The target is a DUF1905 domain-containing protein from Cyclobacteriaceae.

Target sequence: MKSKVLIEGYFELEKFPQKGGWTYIVLYELEKPKAYFGMMKVNGKIDNHDLVGVTLMPYGNGNLFLPVNAKIRKIISKEAGDSVKLLLTEVDAEEREEVFTESNILACIREEPLAWEKFQQLPQETKDHELQEILHFQLESKKIEKIILLIEKLKLS

Starting minibinder sequence: LIEELEKRFEVLRVIPFSEEGNEFAVVFKDKKTGKYHYAALRAEPEELLFALVDFLAENADNLPNGYSSEEEALNKALEWIKEKYQ

Computed backbone of the complex, before any changes:
């Protein structure tokens, strides 16, 4: 099934007014597939530059916006006030990169033999608790931080 | 978990505020209380959803007093951004 076109046309680059504000495109009347909290991942093209897996975000009043960062602006040689040709399409069901599972976490601990030895000595209920404290985060970088903290805690015990 | 949080919370605006492209103020409504809030999150744009879900899951029962309108919460978020980047 080919990707569904969500929006196609010409849009004006705008800039948020606060210092450090981003350049963006407001997307009126966007055909909206299901998106958690209005944070929708899309593919597409801006002028002649491909957009892969970019995230649309709530602008207000039920509309979304597309951030257009400095890298993209340099590539297309445009800035706020300029017009761009925009095509956005649905992202196919692309699986996320491998998510940390319980087995992956255990493998990380095993790579530190002192930590692994101490982890194996823990009561099962404590092992389960430590693993759940890591697994419940959605953000991968947070999981990694917690794994490192667990390993260091085990080595000092 | 995301589906349960989406039943309670509604995201109304996302305000990117750093040139690095990894800091956001998120203005949202807590439907349980009818109050409006903001949160400052640090994440890459493609991970912002997950950072928000983690924040809400950790803080849903300990949110500060909310504001009575979206505009009030937005103005407070913008004020916080301005103070951070003076």
């Amino acid at each position: 099934m080919k990707s569904k076109v969500l929006i196609e046309g010409y849009f004006e680059l705008e800039k948020f007014p606060q210092k450090g504000g981003w350049t963006y495109i407001v997307l009126y009347e966007l055909e909206k597939p299901k998106a958690y909290f209005g944070m929708m991942k899309v593919n597409g093209k801006i002028d002649n530059h491909d957009l892969v897996g970019v995230t649309l975000m709530p602008y207000g009043n039920g509309n979304l916006f597309l951030p257009v960062n400095a890298k993209i602006r340099k590539i297309i040689s445009k800035e706020a006030g300029d017009s761009v040709k925009l095509l956005l399409t649905e992202v196919d069901a692309e699986e996320r990169e491998e998510v940390f599972t319980e087995s992956n976490i255990l493998a990380c601990i095993r790579e530190e033999p002192l930590a692994w030895e101490k982890f194996q000595q823990l009561p099962q209920e404590t092992k389960d608790h430590e693993l759940q404290e890591i697994l419940h985060f959605q953000l991968e970088s947070k999981k990694i931080e917690k794994i490192i903290l667990l390993i260091e805690k085990l080595k000092l015990s | 978990l995301i589906e349960e949080l989406e039943k309670r919370f509604e995201v109304l605006r996302v305000i990117p505020f750093s040139e690095e492209g990894n800091e956001f103020a998120v203005v949202f409504k807590d439907k349980k209380t009818g109050k409006y809030h903001y949160a400052a999150l640090r994440a890459e744009p493609e991970e912002l959803l997950f950072a928000l879900v983690d924040f809400l899951a950790e803080n849903a029962d300990n949110l500060p007093n909310g504001y009575s309108s979206e505009e009030e919460a937005l103005n407070k978020a913008l004020e916080w951004i301005k103070e951070k980047y003076q």

Every structure and outcome here comes from computational prediction, and no binding has been measured.

## Design 1: S18N

The binder's S18, on its first strand, makes a backbone hydrogen bond to target W22. What happens if it becomes asparagine?

Result: Predicted affinity is essentially unchanged, and the starting design stays. N18 only grazes target G20 and W22, so the longer side chain seems to add nothing.

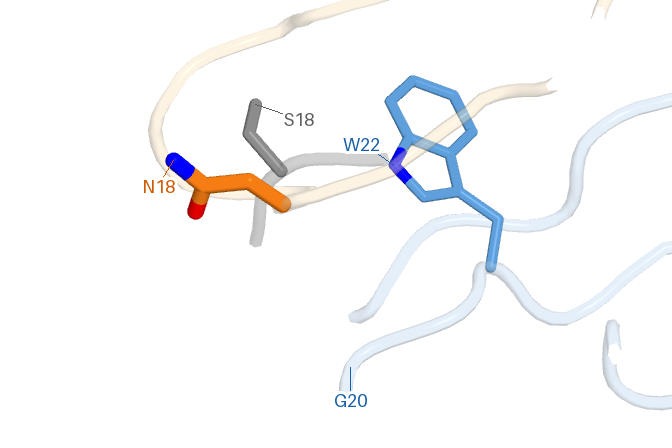
S18N beside target G20 and W22, with the old side chain in gray, the new one in orange and target residues in blue. The close-ups each come from a single predicted structure, whose polar contacts are dashed; the text counts only contacts that most of the models share.

## Design 2: V14L + I15S

On the same strand, V14 rests against target M57 and P58 and shares a backbone hydrogen bond with P58, while I15 brushes target Q18. How do leucine and serine compare?

Result: The pair is computed to be unfavorable and is dropped. L14 keeps valine's contacts and adds target M39, and S15 still brushes Q18. Elsewhere, binder L52 gains target M39 and binder F50 loses target R96. The cost may come from removing two beta-branched residues, which suit strands well.

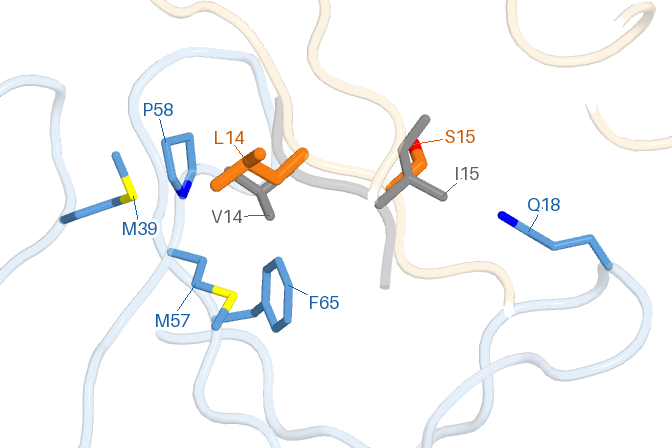
V14L + I15S with target Q18, M39, M57, P58 and F65.

## Design 3: N22E + L49M

N22, on the binder's second strand, lightly touches target W22. L49, on its second helix, sits against target Y36, F37 and M39. What do a negative charge and a more flexible hydrophobic side chain do here?

Result: This design is expected to enhance affinity and becomes the best design so far. E22 has no stable contact, and M49 keeps F37 and M39. Nearby, binder E19 now lies against target W22, hydrogen bonds to the backbone of A70 and forms a salt bridge with R73. The benefit may therefore be indirect, through a better placed loop.

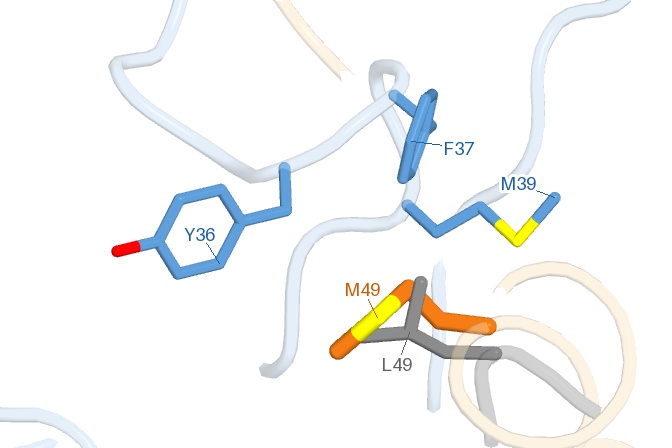
L49M with target Y36, F37 and M39.

## Design 4: L48V + L52R

In the binder's second helix, L48 contacts target M39 and M57, and L52 contacts target F37. Can valine and arginine take their places?

Result: The change is expected to reduce affinity sharply, so both leucines stay. The binder can no longer be placed reliably on the target, leaving no contacts to interpret. Shortening one side chain and putting a charge beside F37 plausibly disrupts a hydrophobic patch, though either mutation could be responsible.

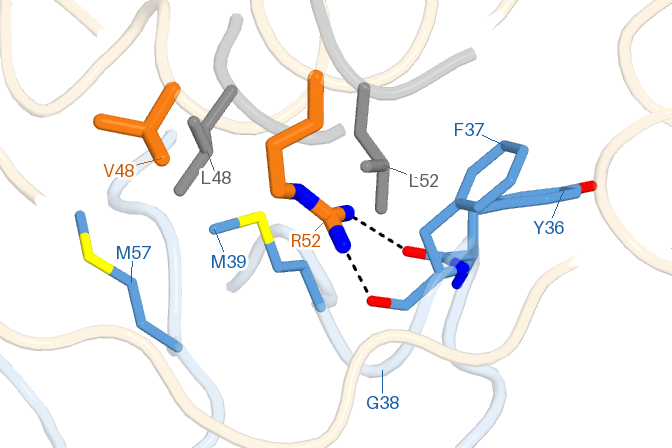
L48V + L52R with target Y36, F37, G38, M39 and M57.

## Design 5: E47P + F50L

The binder's loop residue E47 touches target L139 and lies near the like charge of E140. Its F50 meets target Q138. What follows from proline and leucine at these positions?

Result: The computed effect is neutral, and neither mutation is kept. The binder shifts, with P47 making no lasting contact and L50 reaching target C108, I144 and I147. The binder's first helix gains packing on target F37 but loses a hydrogen bond to it, so gains and losses may cancel.

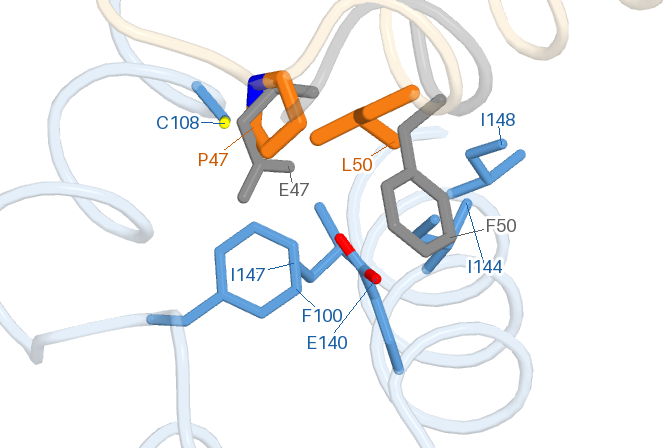
E47P + F50L near target C108, E140, I144 and I147, with the old binder laid onto the new pose.

## Design 6: F24I + L78A

F24, on the binder's second strand, lies against target W22 and M57, while L78, on its third helix, skims target Q18. How does the binder respond to smaller side chains at both?

Result: The combination is computed to be unfavorable and is set aside. I24 reaches W22 but not M57, A78 has no stable contact, and binder M49 loses target F37. Thinner hydrophobic packing is a likely cause, although alanine could also affect the binder's own fold.

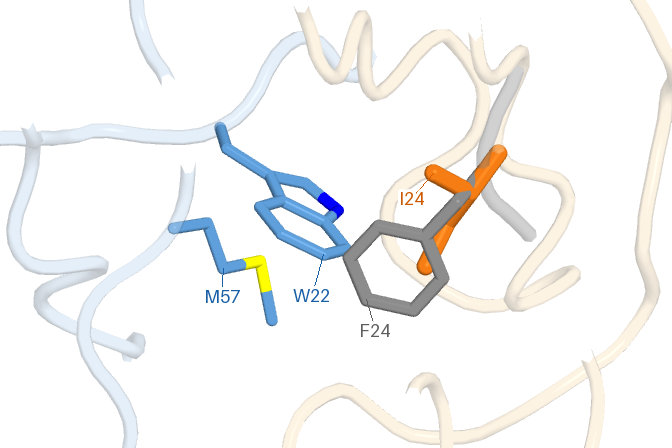
F24I with target W22 and M57.

## Design 7: E47W + D54G

Binder E47 sits by target L139 and E140. D54, on the binder's second helix, touches target Q138 and hydrogen bonds to the backbone of Q138 and L139. What if they become tryptophan and glycine?

Result: Affinity is expected to stay about level, and the best design so far stands. W47 finds target F100, N104 and C108, but G54 only grazes target I148, and binder F50 and V53 leave Q138. The new packing may offset the lost hydrogen bonds.

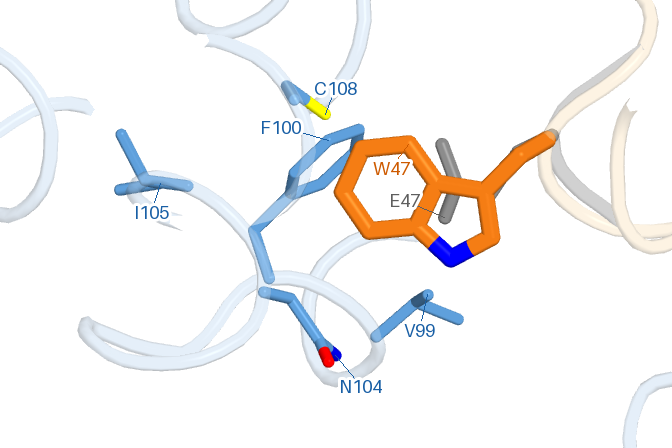
E47W near target F100, N104 and C108, with the old binder laid onto the new pose.

## Design 8: F24W

The ring of binder F24 spans target W22 and M57. How does a larger aromatic ring fare there?

Result: Tryptophan is expected to enhance affinity and is carried forward. W24 keeps both contacts and adds target F65 and P67, while binder Y85 gains target Q18. With only one mutation, the credit is clear, and the likely reason is that the broader ring covers more of this hydrophobic surface.

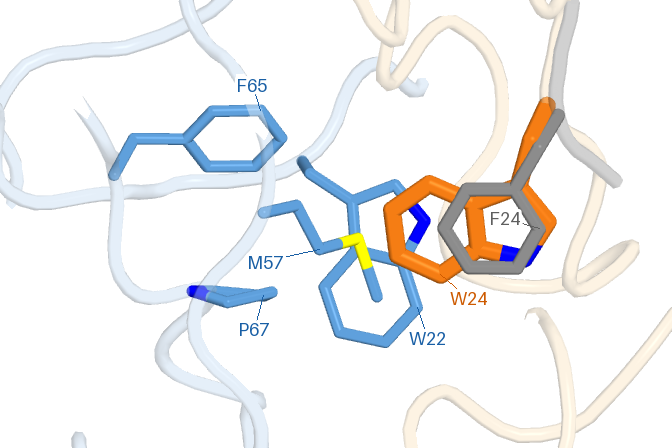
F24W with target W22, M57, F65 and P67.

## Design 9: L56F + E58I

On the binder's second helix, L56 touches target F37 and E58 has no regular partner. Does more hydrophobic bulk make a difference?

Result: Predicted affinity hardly moves, so the pair is not kept. F56 still meets F37, and I58 reaches target E112. Among other small changes, binder L52 loses F37, suggesting that packing is rearranged without being improved.

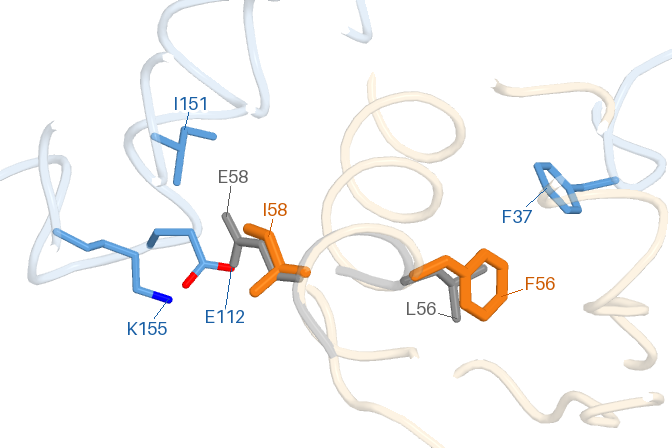
L56F + E58I near target F37, E112, I151 and K155, with the old binder laid onto the new pose.

## Design 10: L5T + V14Y

L5, on the binder's first helix, just reaches target F37. Binder V14 now contacts target M57 and F65 alongside its backbone bond to P58. What do threonine and tyrosine bring?

Result: Together they are expected to reduce affinity, and both are discarded. T5 settles against F37. Y14 keeps valine's contacts, adds packing with target M39 and P58, and hydrogen bonds to the F37 backbone. However, binder V11, L56 and L78 lose contacts, so the bulky ring may gain its own at the expense of the wider fit.

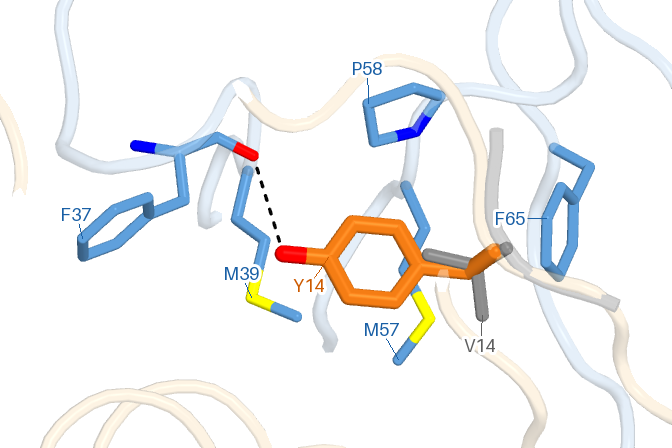
V14Y with target F37, M39, M57, P58 and F65.

## Design 11: S18N

Binder S18 still makes its backbone hydrogen bond to target W22. How does asparagine behave now that the binder carries E22, W24 and M49?

Result: The mutation is again computed to be neutral, and serine stays. This time N18 preserves the bond, which fits an interaction that depends little on the side chain.

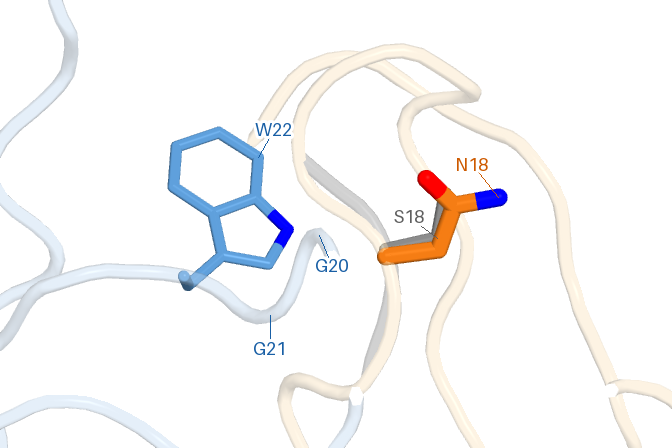
S18N with target G20, G21 and W22.

## Design 12: L78Y

In the best design so far, binder L78 leans on target F16. What does an aromatic partner for F16 do?

Result: No real change in affinity is expected, and leucine remains. Y78 touches the same residue and finds nothing new, so leucine appears sufficient.

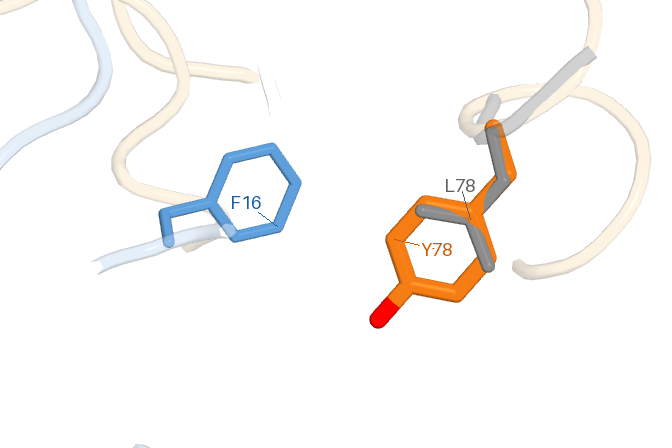
L78Y with target F16.

## Design 13: I15L + P45L

Binder I15 now contacts target F16, and the binder's loop residue P45 contacts target W22. What happens with leucine at both positions?

Result: The design is computed to be about as good as before and is not adopted. L15 keeps F16, and L45 extends from W22 to target M57 and P67. Binder W24 meanwhile loses target F65 and P67, suggesting that L45 and W24 compete for one surface.

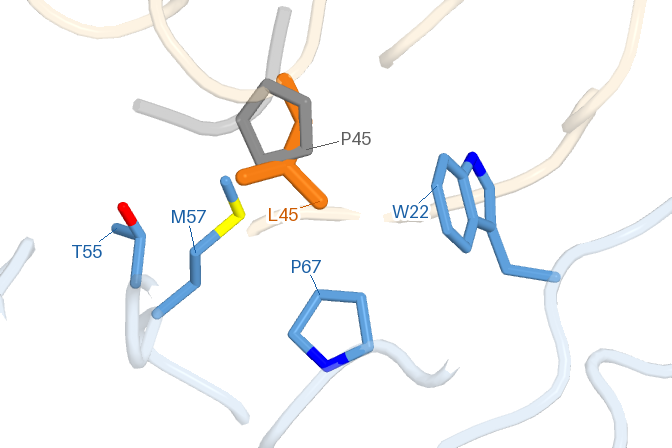
P45L with target W22, T55, M57 and P67.

## Design 14: M49L

Binder M49 currently lies against target Y36, F37 and M39. Does returning to the original leucine matter?

Result: Predicted affinity holds steady, and methionine is retained. L49 touches the same residues, so either side chain seems to serve. This hints that N22E drives the gain in design 3, although the binder has since acquired W24.

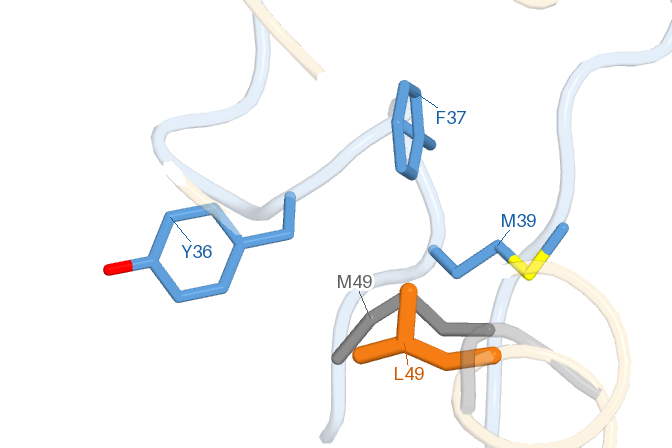
M49L with target Y36, F37 and M39.

## Design 15: A40V + F50E

A40, on the binder's third strand, has no consistent target contact, while binder F50 meets target Q138. What is the effect of valine and glutamate?

Result: The pair is computed to be favorable and becomes the best design so far. V40 still makes no stable contact, and E50 touches target Q138 and L139. Binder I2 and L5 gain target F37, and binder V14 gains packing on target P58, while binder E3 and E6 lose their hydrogen bonds to the target. Glutamate may suit the partly polar loop, or valine may adjust the binder's core; the two effects cannot be separated.

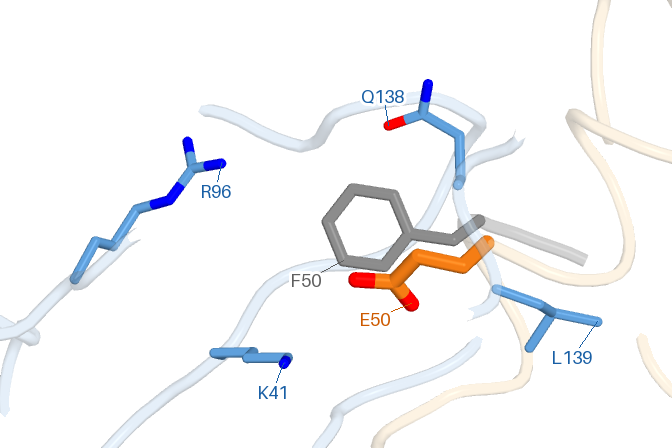
F50E with target K41, R96, Q138 and L139.

## Design 16: E6S + E20Q

E6, on the binder's first helix, rests on target Y36 and F37, and E20, in a binder loop, grazes target G20. What if both become uncharged polar residues?

Result: This change is computed to be strongly unfavorable, so both glutamates stay. S6 still touches Y36 and F37, and Q20 has no stable contact. Binder P16 and Y85 lose packing on target Y24 and Q18 respectively, but other contacts appear. The contacts do not explain so large a drop, though losing two negative charges may contribute.

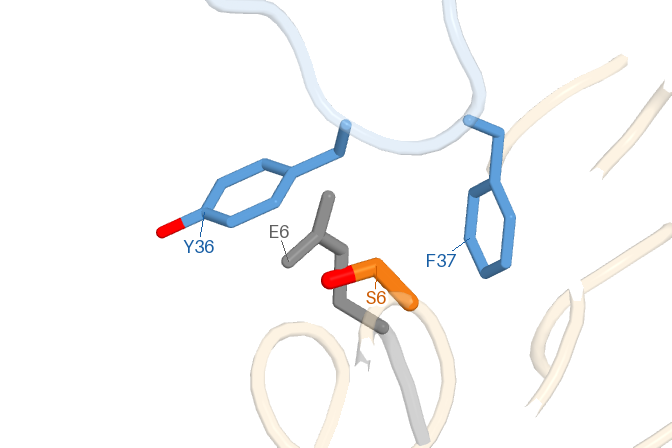
E6S with target Y36 and F37.

## The final design

The best design overall is design 15, which carries N22E + F24W + A40V + L49M + F50E. Together, these mutations are expected to enhance affinity greatly over the start.

Final sequence: LIEELEKRFEVLRVIPFSEEGEEWAVVFKDKKTGKYHYAVLRAEPEELMEALVDFLAENADNLPNGYSSEEEALNKALEWIKEKYQ

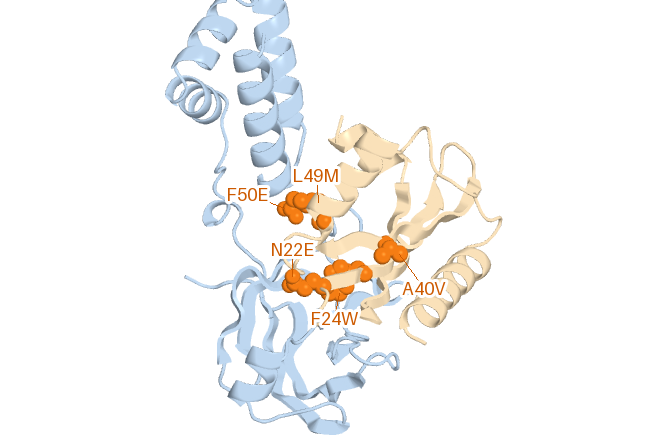
The final complex, with the target in pale blue, the binder in pale orange and the side chains that differ from the start as orange spheres.

## What this target wants from a binder

The predictions favor hydrophobic cover on two neighboring target surfaces. The first, formed by W22, M57, F65 and P67, suits a large aromatic residue at binder position 24, where tryptophan gives the only gain traced to a single mutation. The second, formed by Y36, F37 and M39, takes binder I2, L5, L48, V53 and L56, with either leucine or methionine at 49.

Polar contacts frame this packing. The binder's first strand makes backbone hydrogen bonds to target P58 and W22, and a compact valine appears to suit position 14. Binder E19 pairs with target R73, while binder E50 and D54 meet the target loop at Q138 and L139.

The changes to avoid were all modelled in pairs. The costliest are shortening binder L48 while placing a charge at 52, and replacing the glutamates at 6 and 20. Designs that enlarge V14 or remove the ring at 24 also lose predicted affinity. Extra bulk at binder positions 45, 47, 56 or 78 brings no computed benefit in the designs tried, and often just trades one contact for another.